# Antibody variants against a putative pterin-4-alpha-carbinolamine dehydratase

The target is a putative pterin-4-alpha-carbinolamine dehydratase from Bacteroidota.

Target sequence: MEKLTETQINESLKQLEGWAFDGETIHKSFKFNDFKETFSLMTQIAFECEDLNHHPNWENVYNNLTIKLNTHDADGITKKDFELADAIEKIIKNK

Starting antibody Fv, with heavy (H:) and light (L:) chains each numbered sequentially: VH: QVQLVQSGAEVKKPGASVKVSCKASGYTFTSYDIHWVRQAPGQGLEWMGYIEPKNGHARYNEKFRGKATMTSDTSASTAYMELSSLRSDDTAVYYCARTDDDVYGLAYWGQGTTVTVSS VL: DIVMTQSPSTLSASVGDRVTITCKASQDIIFWVAWYQQKPGKAPKLLISDATTLISGVPSRFSGSGSGTEFTLTISSLQPDDFATYFCQQDRITPDTFGQGTKLEIK

Folding the sequences together gives this model.
Amino acid sequence: MEKLTETQINESLKQLEGWAFDGETIHKSFKFNDFKETFSLMTQIAFECEDLNHHPNWENVYNNLTIKLNTHDADGITKKDFELADAIEKIIKNK
Amino acid sequence: QVQLVQSGAEVKKPGASVKVSCKASGYTFTSYDIHWVRQAPGQGLEWMGYIEPKNGHARYNEKFRGKATMTSDTSASTAYMELSSLRSDDTAVYYCARTDDDVYGLAYWGQGTTVTVSS
Amino acid sequence: DIVMTQSPSTLSASVGDRVTITCKASQDIIFWVAWYQQKPGKAPKLLISDATTLISGVPSRFSGSGSGTEFTLTISSLQPDDFATYFCQQDRITPDTFGQGTKLEIK
Repeated sequence: MEKLTETQINESLKQLEGWAFDGETIHKSFKFNDFKETFSLMTQIAFECEDLNHHPNWENVYNNLTIKLNTHDADGITKKDFELADAIEKIIKNK
Repeated sequence: QVQLVQSGAEVKKPGASVKVSCKASGYTFTSYDIHWVRQAPGQGLEWMGYIEPKNGHARYNEKFRGKATMTSDTSASTAYMELSSLRSDDTAVYYCARTDDDVYGLAYWGQGTTVTVSS
Repeated sequence: DIVMTQSPSTLSASVGDRVTITCKASQDIIFWVAWYQQKPGKAPKLLISDATTLISGVPSRFSGSGSGTEFTLTISSLQPDDFATYFCQQDRITPDTFGQGTKLEIK
């Protein structure tokens, strides 16, 4: 699994609005209209996680969703983290 | 000394199926995904998908979903790709390949397996 | 799918020449480009990773450059062993896609 350098992470983050790197994860928080919308989007995201075989560390409180991504096997950030972030953004954009 | 050794050439008739093997050695088989790439005669390279030997999960280029089935046998350190309902335009060389640590792209390749589909 | 368009499709050159092969991506792929060399009857060989990183064991006459949508493979002084077909590949967006290839022939 190809671990990204911090420079590569930062360059890749330029294509993702609102995502940040904290030294361990790339992450973003989302706020939706209500719980039904939030959970519906989480369900759609879960199907993409299964397709990629890559799963986030995420927290949901009512209409707030915080998503943190990393690749444990690589002890860092890999292409799979960015692929999942892209899929999440696409799902949310098309809601 | 990473090696990927593929099964031999196959000649098939339209409608048949073929299963190509890719035996890995020189590394821990479950630590790396095995990609499949095809090359039709006189043409370029086409990525087909990969299998994750660690868990059996496969991901496909949608063009090949339903045509190709990618599996692995961890006890034999071998990845497989089965092509079904063969047509003459499935004639190609099929490669297995693997990435490497800290390198993007396919660093290790099998020797290729020629599949010829003719009536 | 991201389309990778290589130019030229065929290039004739002599030993000692400097040659340049260009690959254009249909979308911004940042640095997610690899370059391969393939000789007849052989599997491709990875030359360049992440647009510019030379793979260990590849001669230093090979170099890669570019970012975003336009990428270049350069061979500074062509050797007899370099006559082959060259491919670029993107893996920023699934499915991975290859350029159509550039055949480098002896003149």

All structures here are computed, and every outcome comes from comparing predicted interfaces rather than from measurement.

## Design 1: H:D100G

What happens to affinity for the target when H:D100G is introduced into the starting antibody? Predicted affinity rises.

In CDR-H3, H:D100 only grazes target E2, and glycine makes no lasting contact. Removing a negative charge near that glutamate may be what helps. Elsewhere, H:Y104 gains packing against target M1 and a hydrogen bond to the target K79 backbone, while L:D28 loses its backbone hydrogen bond to target Q15 and L:D96 its salt bridge to K79. This design becomes the running best.

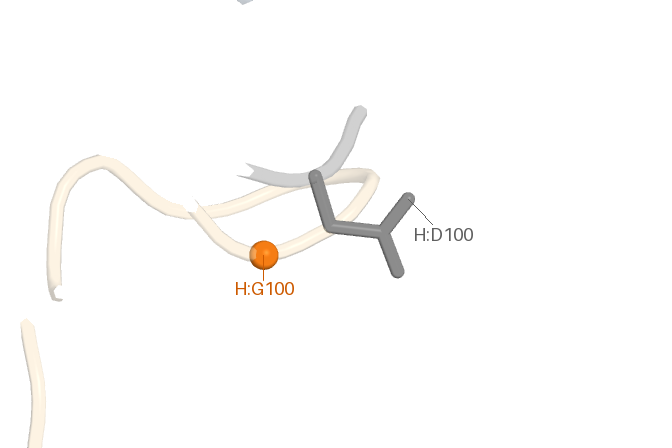
H:D100G, with the old side chain gray and the new residue orange; target residues are blue in close-ups, but none is near enough to appear here. Here and below, any dashes link polar atoms that lie close in one sampled model; a bond that most other predictions lack is treated as absent in the text.

## Design 2: H:Y104R and L:I30H

Does pairing H:Y104R with L:I30H improve binding to the target? No, it makes predicted binding far worse.

H:Y104 in CDR-H3 lies against target M1, E2, L4 and K79 and hydrogen-bonds to the backbones of E2 and K79. L:I30 in CDR-L1 rests on target helix residues E11, S12 and Q15. With both replaced, the antibody cannot be placed reliably on the target. Charged or polar side chains may suit these packing sites poorly, but neither replacement can be blamed alone. Both are dropped.

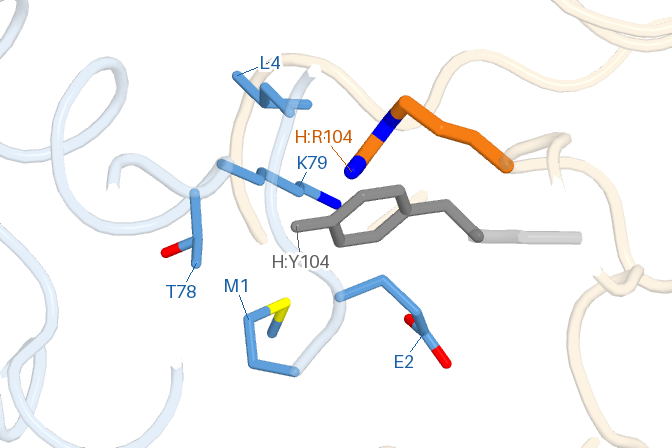
H:Y104R with target M1, E2, L4, T78 and K79.

## Design 3: H:H57R

How would you describe the impact of H:H57R on binding? Negative, according to the prediction.

H:H57 in CDR-H2 packs against target D51 and N53 and hydrogen-bonds to the D51 backbone. Arginine stays against N53 but reaches to target E50, forming a salt bridge and a bond to its backbone. Meanwhile, H:E52 loses its hydrogen bond to N53 and H:R59 its salt bridge to D51. The new charge pair apparently does not repay the disturbance around it, so the running best keeps histidine.

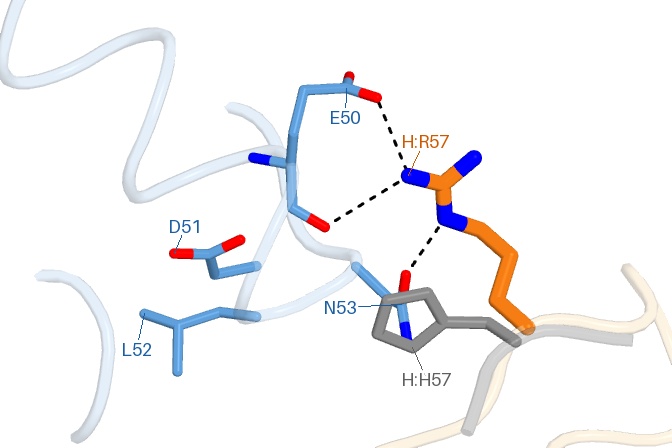
H:H57R with target E50, D51, L52 and N53.

## Design 4: L:D91L

What happens to binding in the L:D91L variant? It is predicted to stay put.

L:D91 in CDR-L3 holds target K79 through a salt bridge and a hydrogen bond from its own backbone. Leucine keeps only the backbone bond. The H:R59 bridge to target D51 and the L:F31 packing against target E11 also disappear. A negative charge at this position seems dispensable, but leucine offers no advantage and is not carried forward.

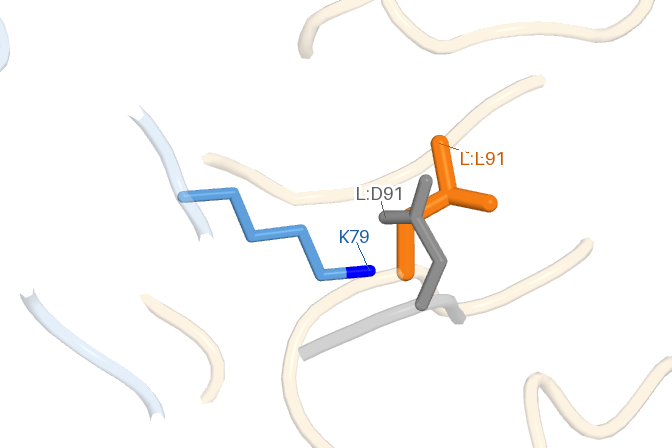
L:D91L beside target K79.

## Design 5: H:K54H and H:R59I

Would you rate H:K54H with H:R59I as positive, negative or null for affinity? Negative, as modelled.

Both CDR-H2 residues meet acidic partners. H:K54 forms a salt bridge with target D73, while H:R59 bridges to target D51 and E83 and leans on L52. Histidine merely brushes D73, and isoleucine hardly reaches D51. Losing these charge pairs together plausibly explains the decline, although each replacement's share is unknown. The running best is unchanged.

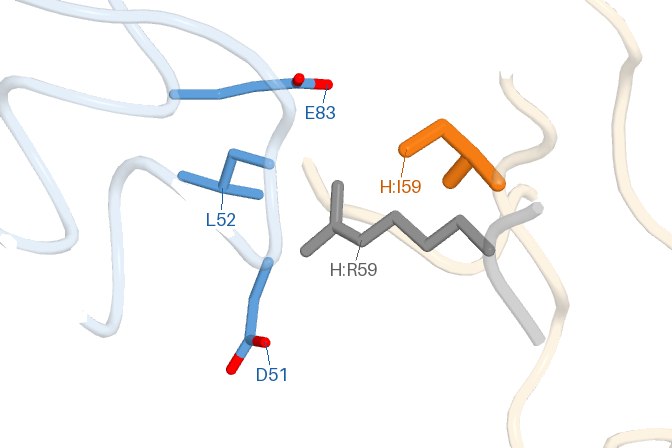
H:R59I with target D51, L52 and E83.

## Design 6: L:R92V

If we make L:R92V, do we lose affinity? Yes, predicted affinity falls sharply.

L:R92 in CDR-L3 hydrogen-bonds to target Q15 and forms a salt bridge with target D86, linking two helical parts of the site. Valine is short and nonpolar, so its side chain can do neither, and the variant has no dependable modelled binding position. This suggests that the arginine is an anchor, and it stays.

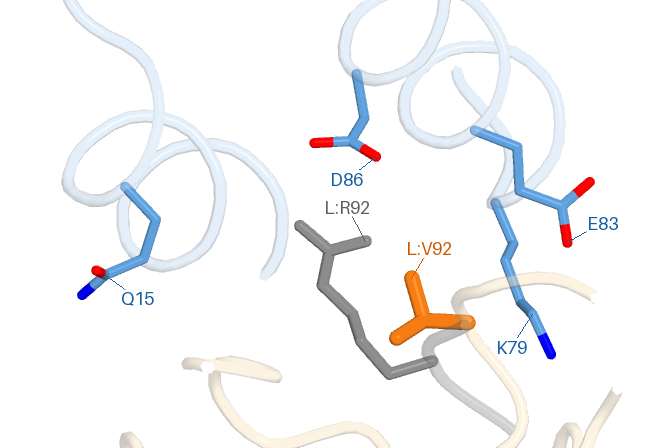
L:R92V with target Q15, K79, E83 and D86.

## Design 7: L:F31L

What happens to affinity when L:F31L is introduced into the antibody? Computed affinity falls.

The ring of L:F31 in CDR-L1 lies against Q8 and E11 on a target helix. Leucine is also hydrophobic, but it keeps no consistent contact there. The reach and flat face of the ring probably matter more than nonpolar character alone. Phenylalanine is retained.

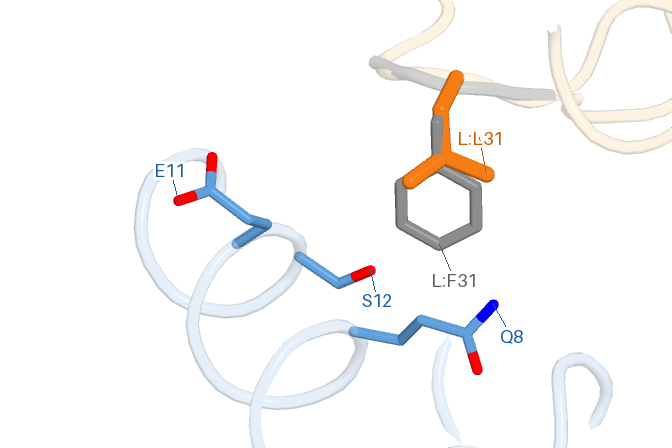
L:F31L with target Q8, E11 and S12.

## Design 8: H:H57F and L:D91N

Does combining H:H57F with L:D91N improve binding to the target? Yes, predicted binding improves.

H:F57 gives up histidine's hydrogen bond to the target D51 backbone but packs across target L52 as well as D51 and N53. L:N91 keeps the backbone hydrogen bond to target K79 without the salt bridge. H:R59 also loses its contacts with D51 and L52. Broader ring packing and a neutral amide near K79 could each help, and this comparison cannot separate them. Both join H:D100G in the running best.

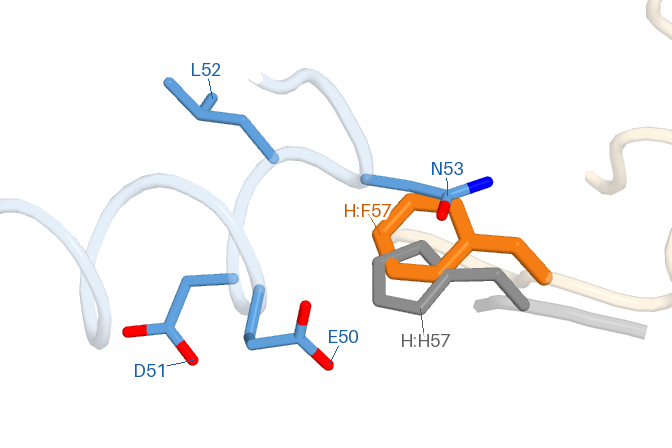
H:H57F with target E50, D51, L52 and N53.

## Design 9: H:Y104F

How would you describe the impact of H:Y104F on binding? Negligible, the prediction suggests.

Without the hydroxyl, the ring still packs against target E2 and L4, but it loses touch with M1 and K79 and no longer hydrogen-bonds to the target backbone. L:T94 gains a hydrogen bond to target E83, while H:F57 slips off target D51 and L:F31 off target E11. Tyrosine's polar bonds therefore look replaceable. With no gain, the running best stands.

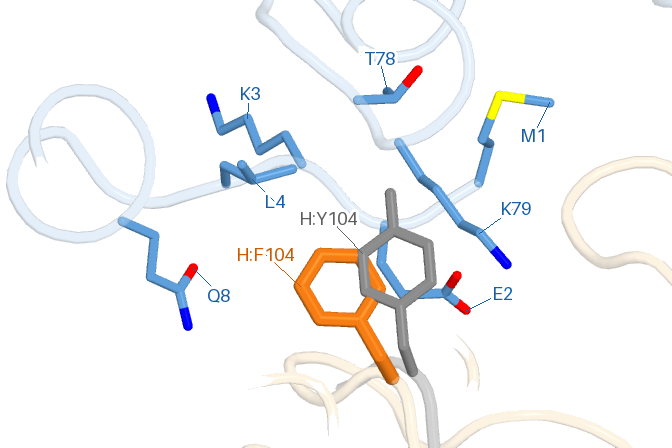
H:Y104F among target residues including M1, E2, L4 and K79.

## Design 10: H:R59H

What happens to binding in the H:R59H variant? It is expected to stay about level.

In the running best, H:R59 has just its salt bridge to target E83. Histidine trades this for packing against target L52, while H:F57 loses contact with target D51 and L52, and L:D28 regains its backbone bond to target Q15. These exchanges may roughly cancel. Arginine is kept, though it does not appear essential here.

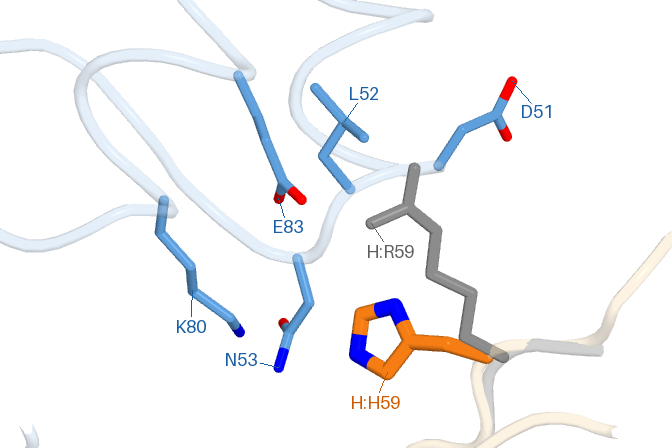
H:R59H with target D51, L52, N53, K80 and E83.

## Design 11: H:F57Y

Is H:F57Y positive, negative or null for affinity? Null, as computed.

Tyrosine preserves the packing against target L52 and N53, and swaps packing against D51 for a hydrogen bond to its backbone. Either six-membered ring seems to fit this spot, where a target helix gives way to a loop, and the hydroxyl adds no evident benefit. H:F57 remains.

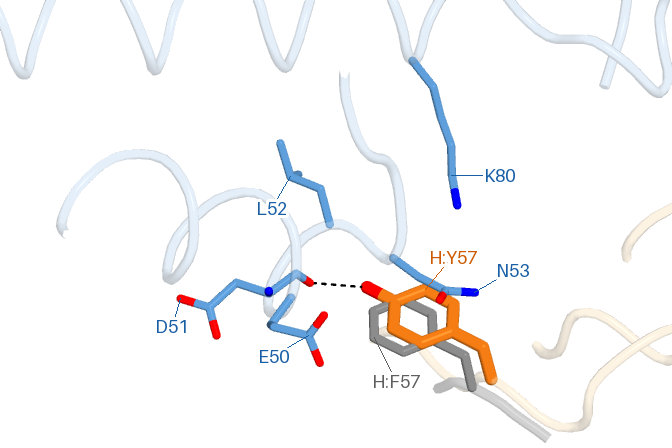
H:F57Y with target E50, D51, L52, N53 and K80.

## Design 12: H:D102K and L:R92A

If we make H:D102K and L:R92A, do we lose affinity? Yes, modelled affinity falls.

H:D102 in CDR-H3 scarcely meets target E2, whereas the lysine hydrogen-bonds to it through its own backbone. Alanine in place of L:R92 loses the salt bridge to target D86 and only skims K79 and E83. That loss is the likelier cause, given the result for L:R92V, but the lysine's separate effect is unknown. Neither replacement is kept.

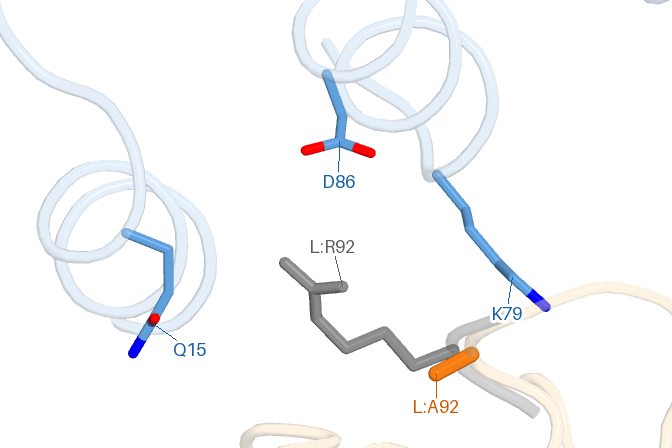
L:R92A with target Q15, K79 and D86.

## Design 13: H:D102E

What happens to affinity for the target when H:D102E is introduced? Predicted affinity holds steady.

Glutamate lengthens the side chain by one carbon and keeps its negative charge. Like aspartate, it makes only glancing contact with target E2, which probably explains why so little changes. The running best keeps H:D102.

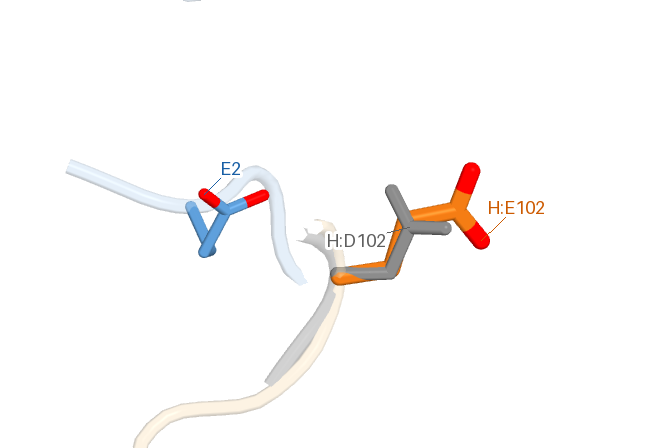
H:D102E beside target E2.

## Design 14: H:G100A

Does H:G100A improve binding to the target? No, it is roughly neutral in the prediction.

Glycine and alanine both sit at the fringe of target E2. L:T94 picks up a hydrogen bond to target E83, while H:Y104 loses its packing against target L4 and L:F31 against target E11. Tolerance of a methyl group suggests that the earlier gain here owes more to removing aspartate than to glycine's flexibility. Glycine stays.

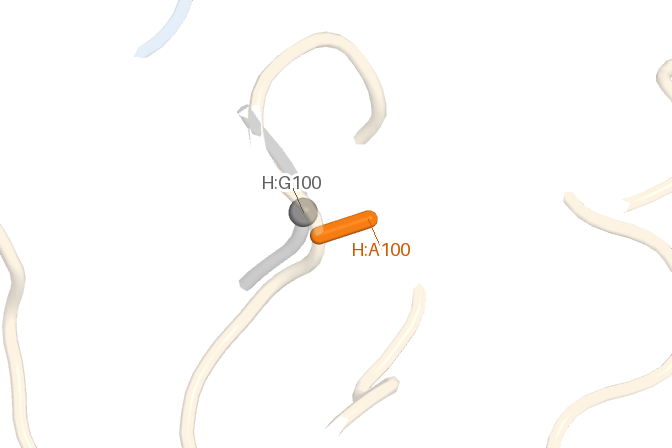
H:G100A, with no target residue near enough to be drawn.

## Design 15: H:S31R

How would you describe the impact of H:S31R on binding? It is expected to be negligible.

H:S31 in CDR-H1 only brushes target M1, and the much longer arginine does no more. The position appears to lie at the rim of the interface, where the added charge finds no partner. The replacement is not carried forward.

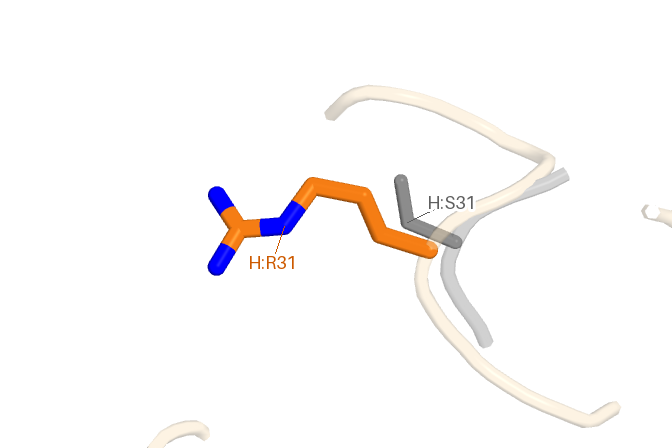
H:S31R, with no target residue close enough to show.

## Design 16: H:Y104L

What happens to binding in the H:Y104L variant? It is predicted to go up.

Leucine keeps the packing against target E2 and L4 while giving up tyrosine's hydrogen bonds and its contacts with M1 and K79. The light chain gains hydrogen bonds from the L:D28 backbone to target Q15, from L:W32 to target S12 and from L:T94 to target E83, although H:E52 loses its bond to target N53.

Phenylalanine touches the same target residues without a benefit, so leucine's smaller size or different shape may let the light chain settle more favorably. This design becomes the running best.

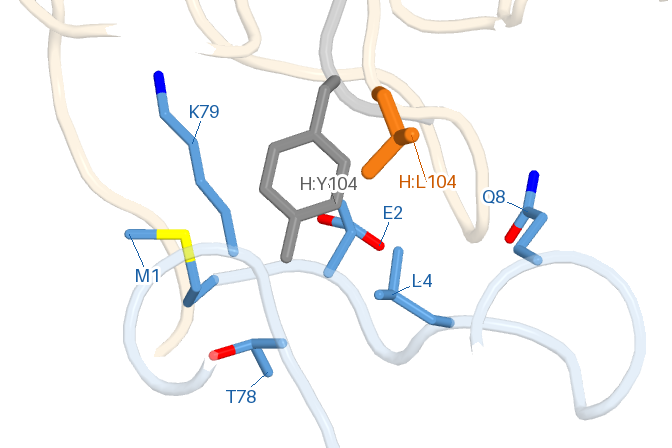
H:Y104L with target M1, E2, L4, Q8, T78 and K79.

## Design 17: L:N91D

Would you rate L:N91D as positive, negative or null for affinity? Negative, by the prediction.

The restored aspartate keeps the backbone hydrogen bond to target K79 but does not recover its salt bridge. L:W32 loses its bond to target S12, while H:E52 regains its bond to target N53. An unpaired charge may be costly here, whereas the paired aspartate in the earlier background does about as well as leucine. This reversal supports asparagine in the present background without settling what H:H57F contributes. L:N91 stays.

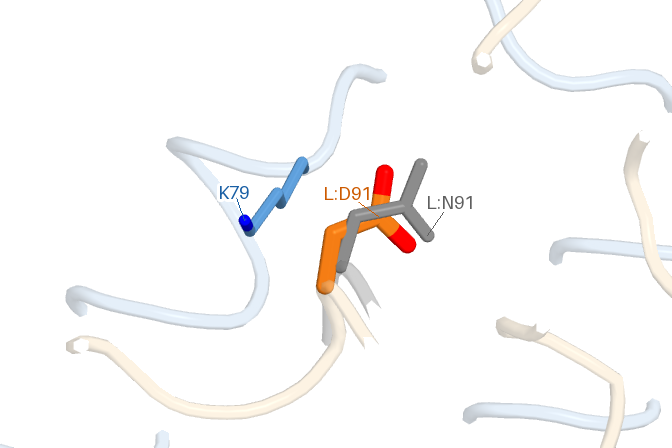
L:N91D beside target K79.

## The overall best design

Design 16 is the best of the series, carrying H:H57F, H:D100G, H:Y104L and L:D91N. Its predicted binding is far better than that of the starting antibody, and its interface is modelled with moderate confidence.

Its sequence: VH: QVQLVQSGAEVKKPGASVKVSCKASGYTFTSYDIHWVRQAPGQGLEWMGYIEPKNGFARYNEKFRGKATMTSDTSASTAYMELSSLRSDDTAVYYCARTGDDVLGLAYWGQGTTVTVSS VL: DIVMTQSPSTLSASVGDRVTITCKASQDIIFWVAWYQQKPGKAPKLLISDATTLISGVPSRFSGSGSGTEFTLTISSLQPDDFATYFCQQNRITPDTFGQGTKLEIK

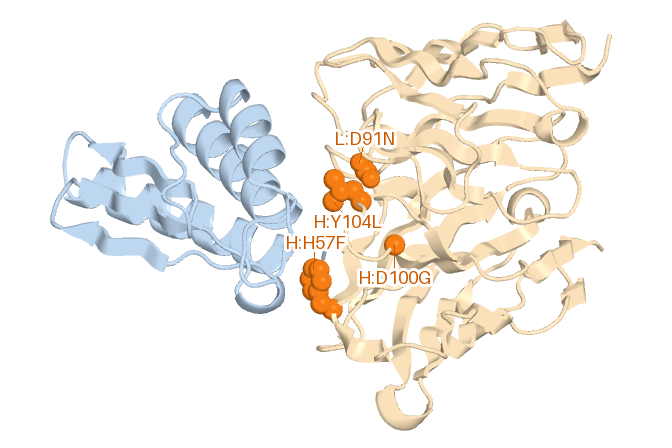
The whole complex, with the target pale blue, the antibody pale orange and the side chains that differ from the start as orange spheres.

## What this target wants from a binder

The predictions favor long, positive side chains facing the target's acidic residues. The clearest case is L:R92 against target D86. H:K54 and H:R59 pair with target D73 and E83, and replacing both is unfavorable, although histidine alone is tolerated at H:59. The target's K80 and K79 are met by H:E52 and L:D96, whose importance is untested.

For packing, the predictions favor a phenylalanine ring at L:31 against target Q8 and E11, phenylalanine or tyrosine at H:57 over target L52 and N53, and leucine rather than a ring at H:104 against target E2 and L4. L:I30 and L:W32 extend this packed surface. Neutral residues are preferred at two further sites: asparagine at L:91 beside target K79, and glycine or alanine at H:100.

The same predictions argue against short nonpolar residues at L:92, leucine at L:31, arginine at H:57, aspartate at H:100 or L:91, and the combination of H:Y104R with L:I30H. At the rim, H:S31R and H:D102E make little computed difference.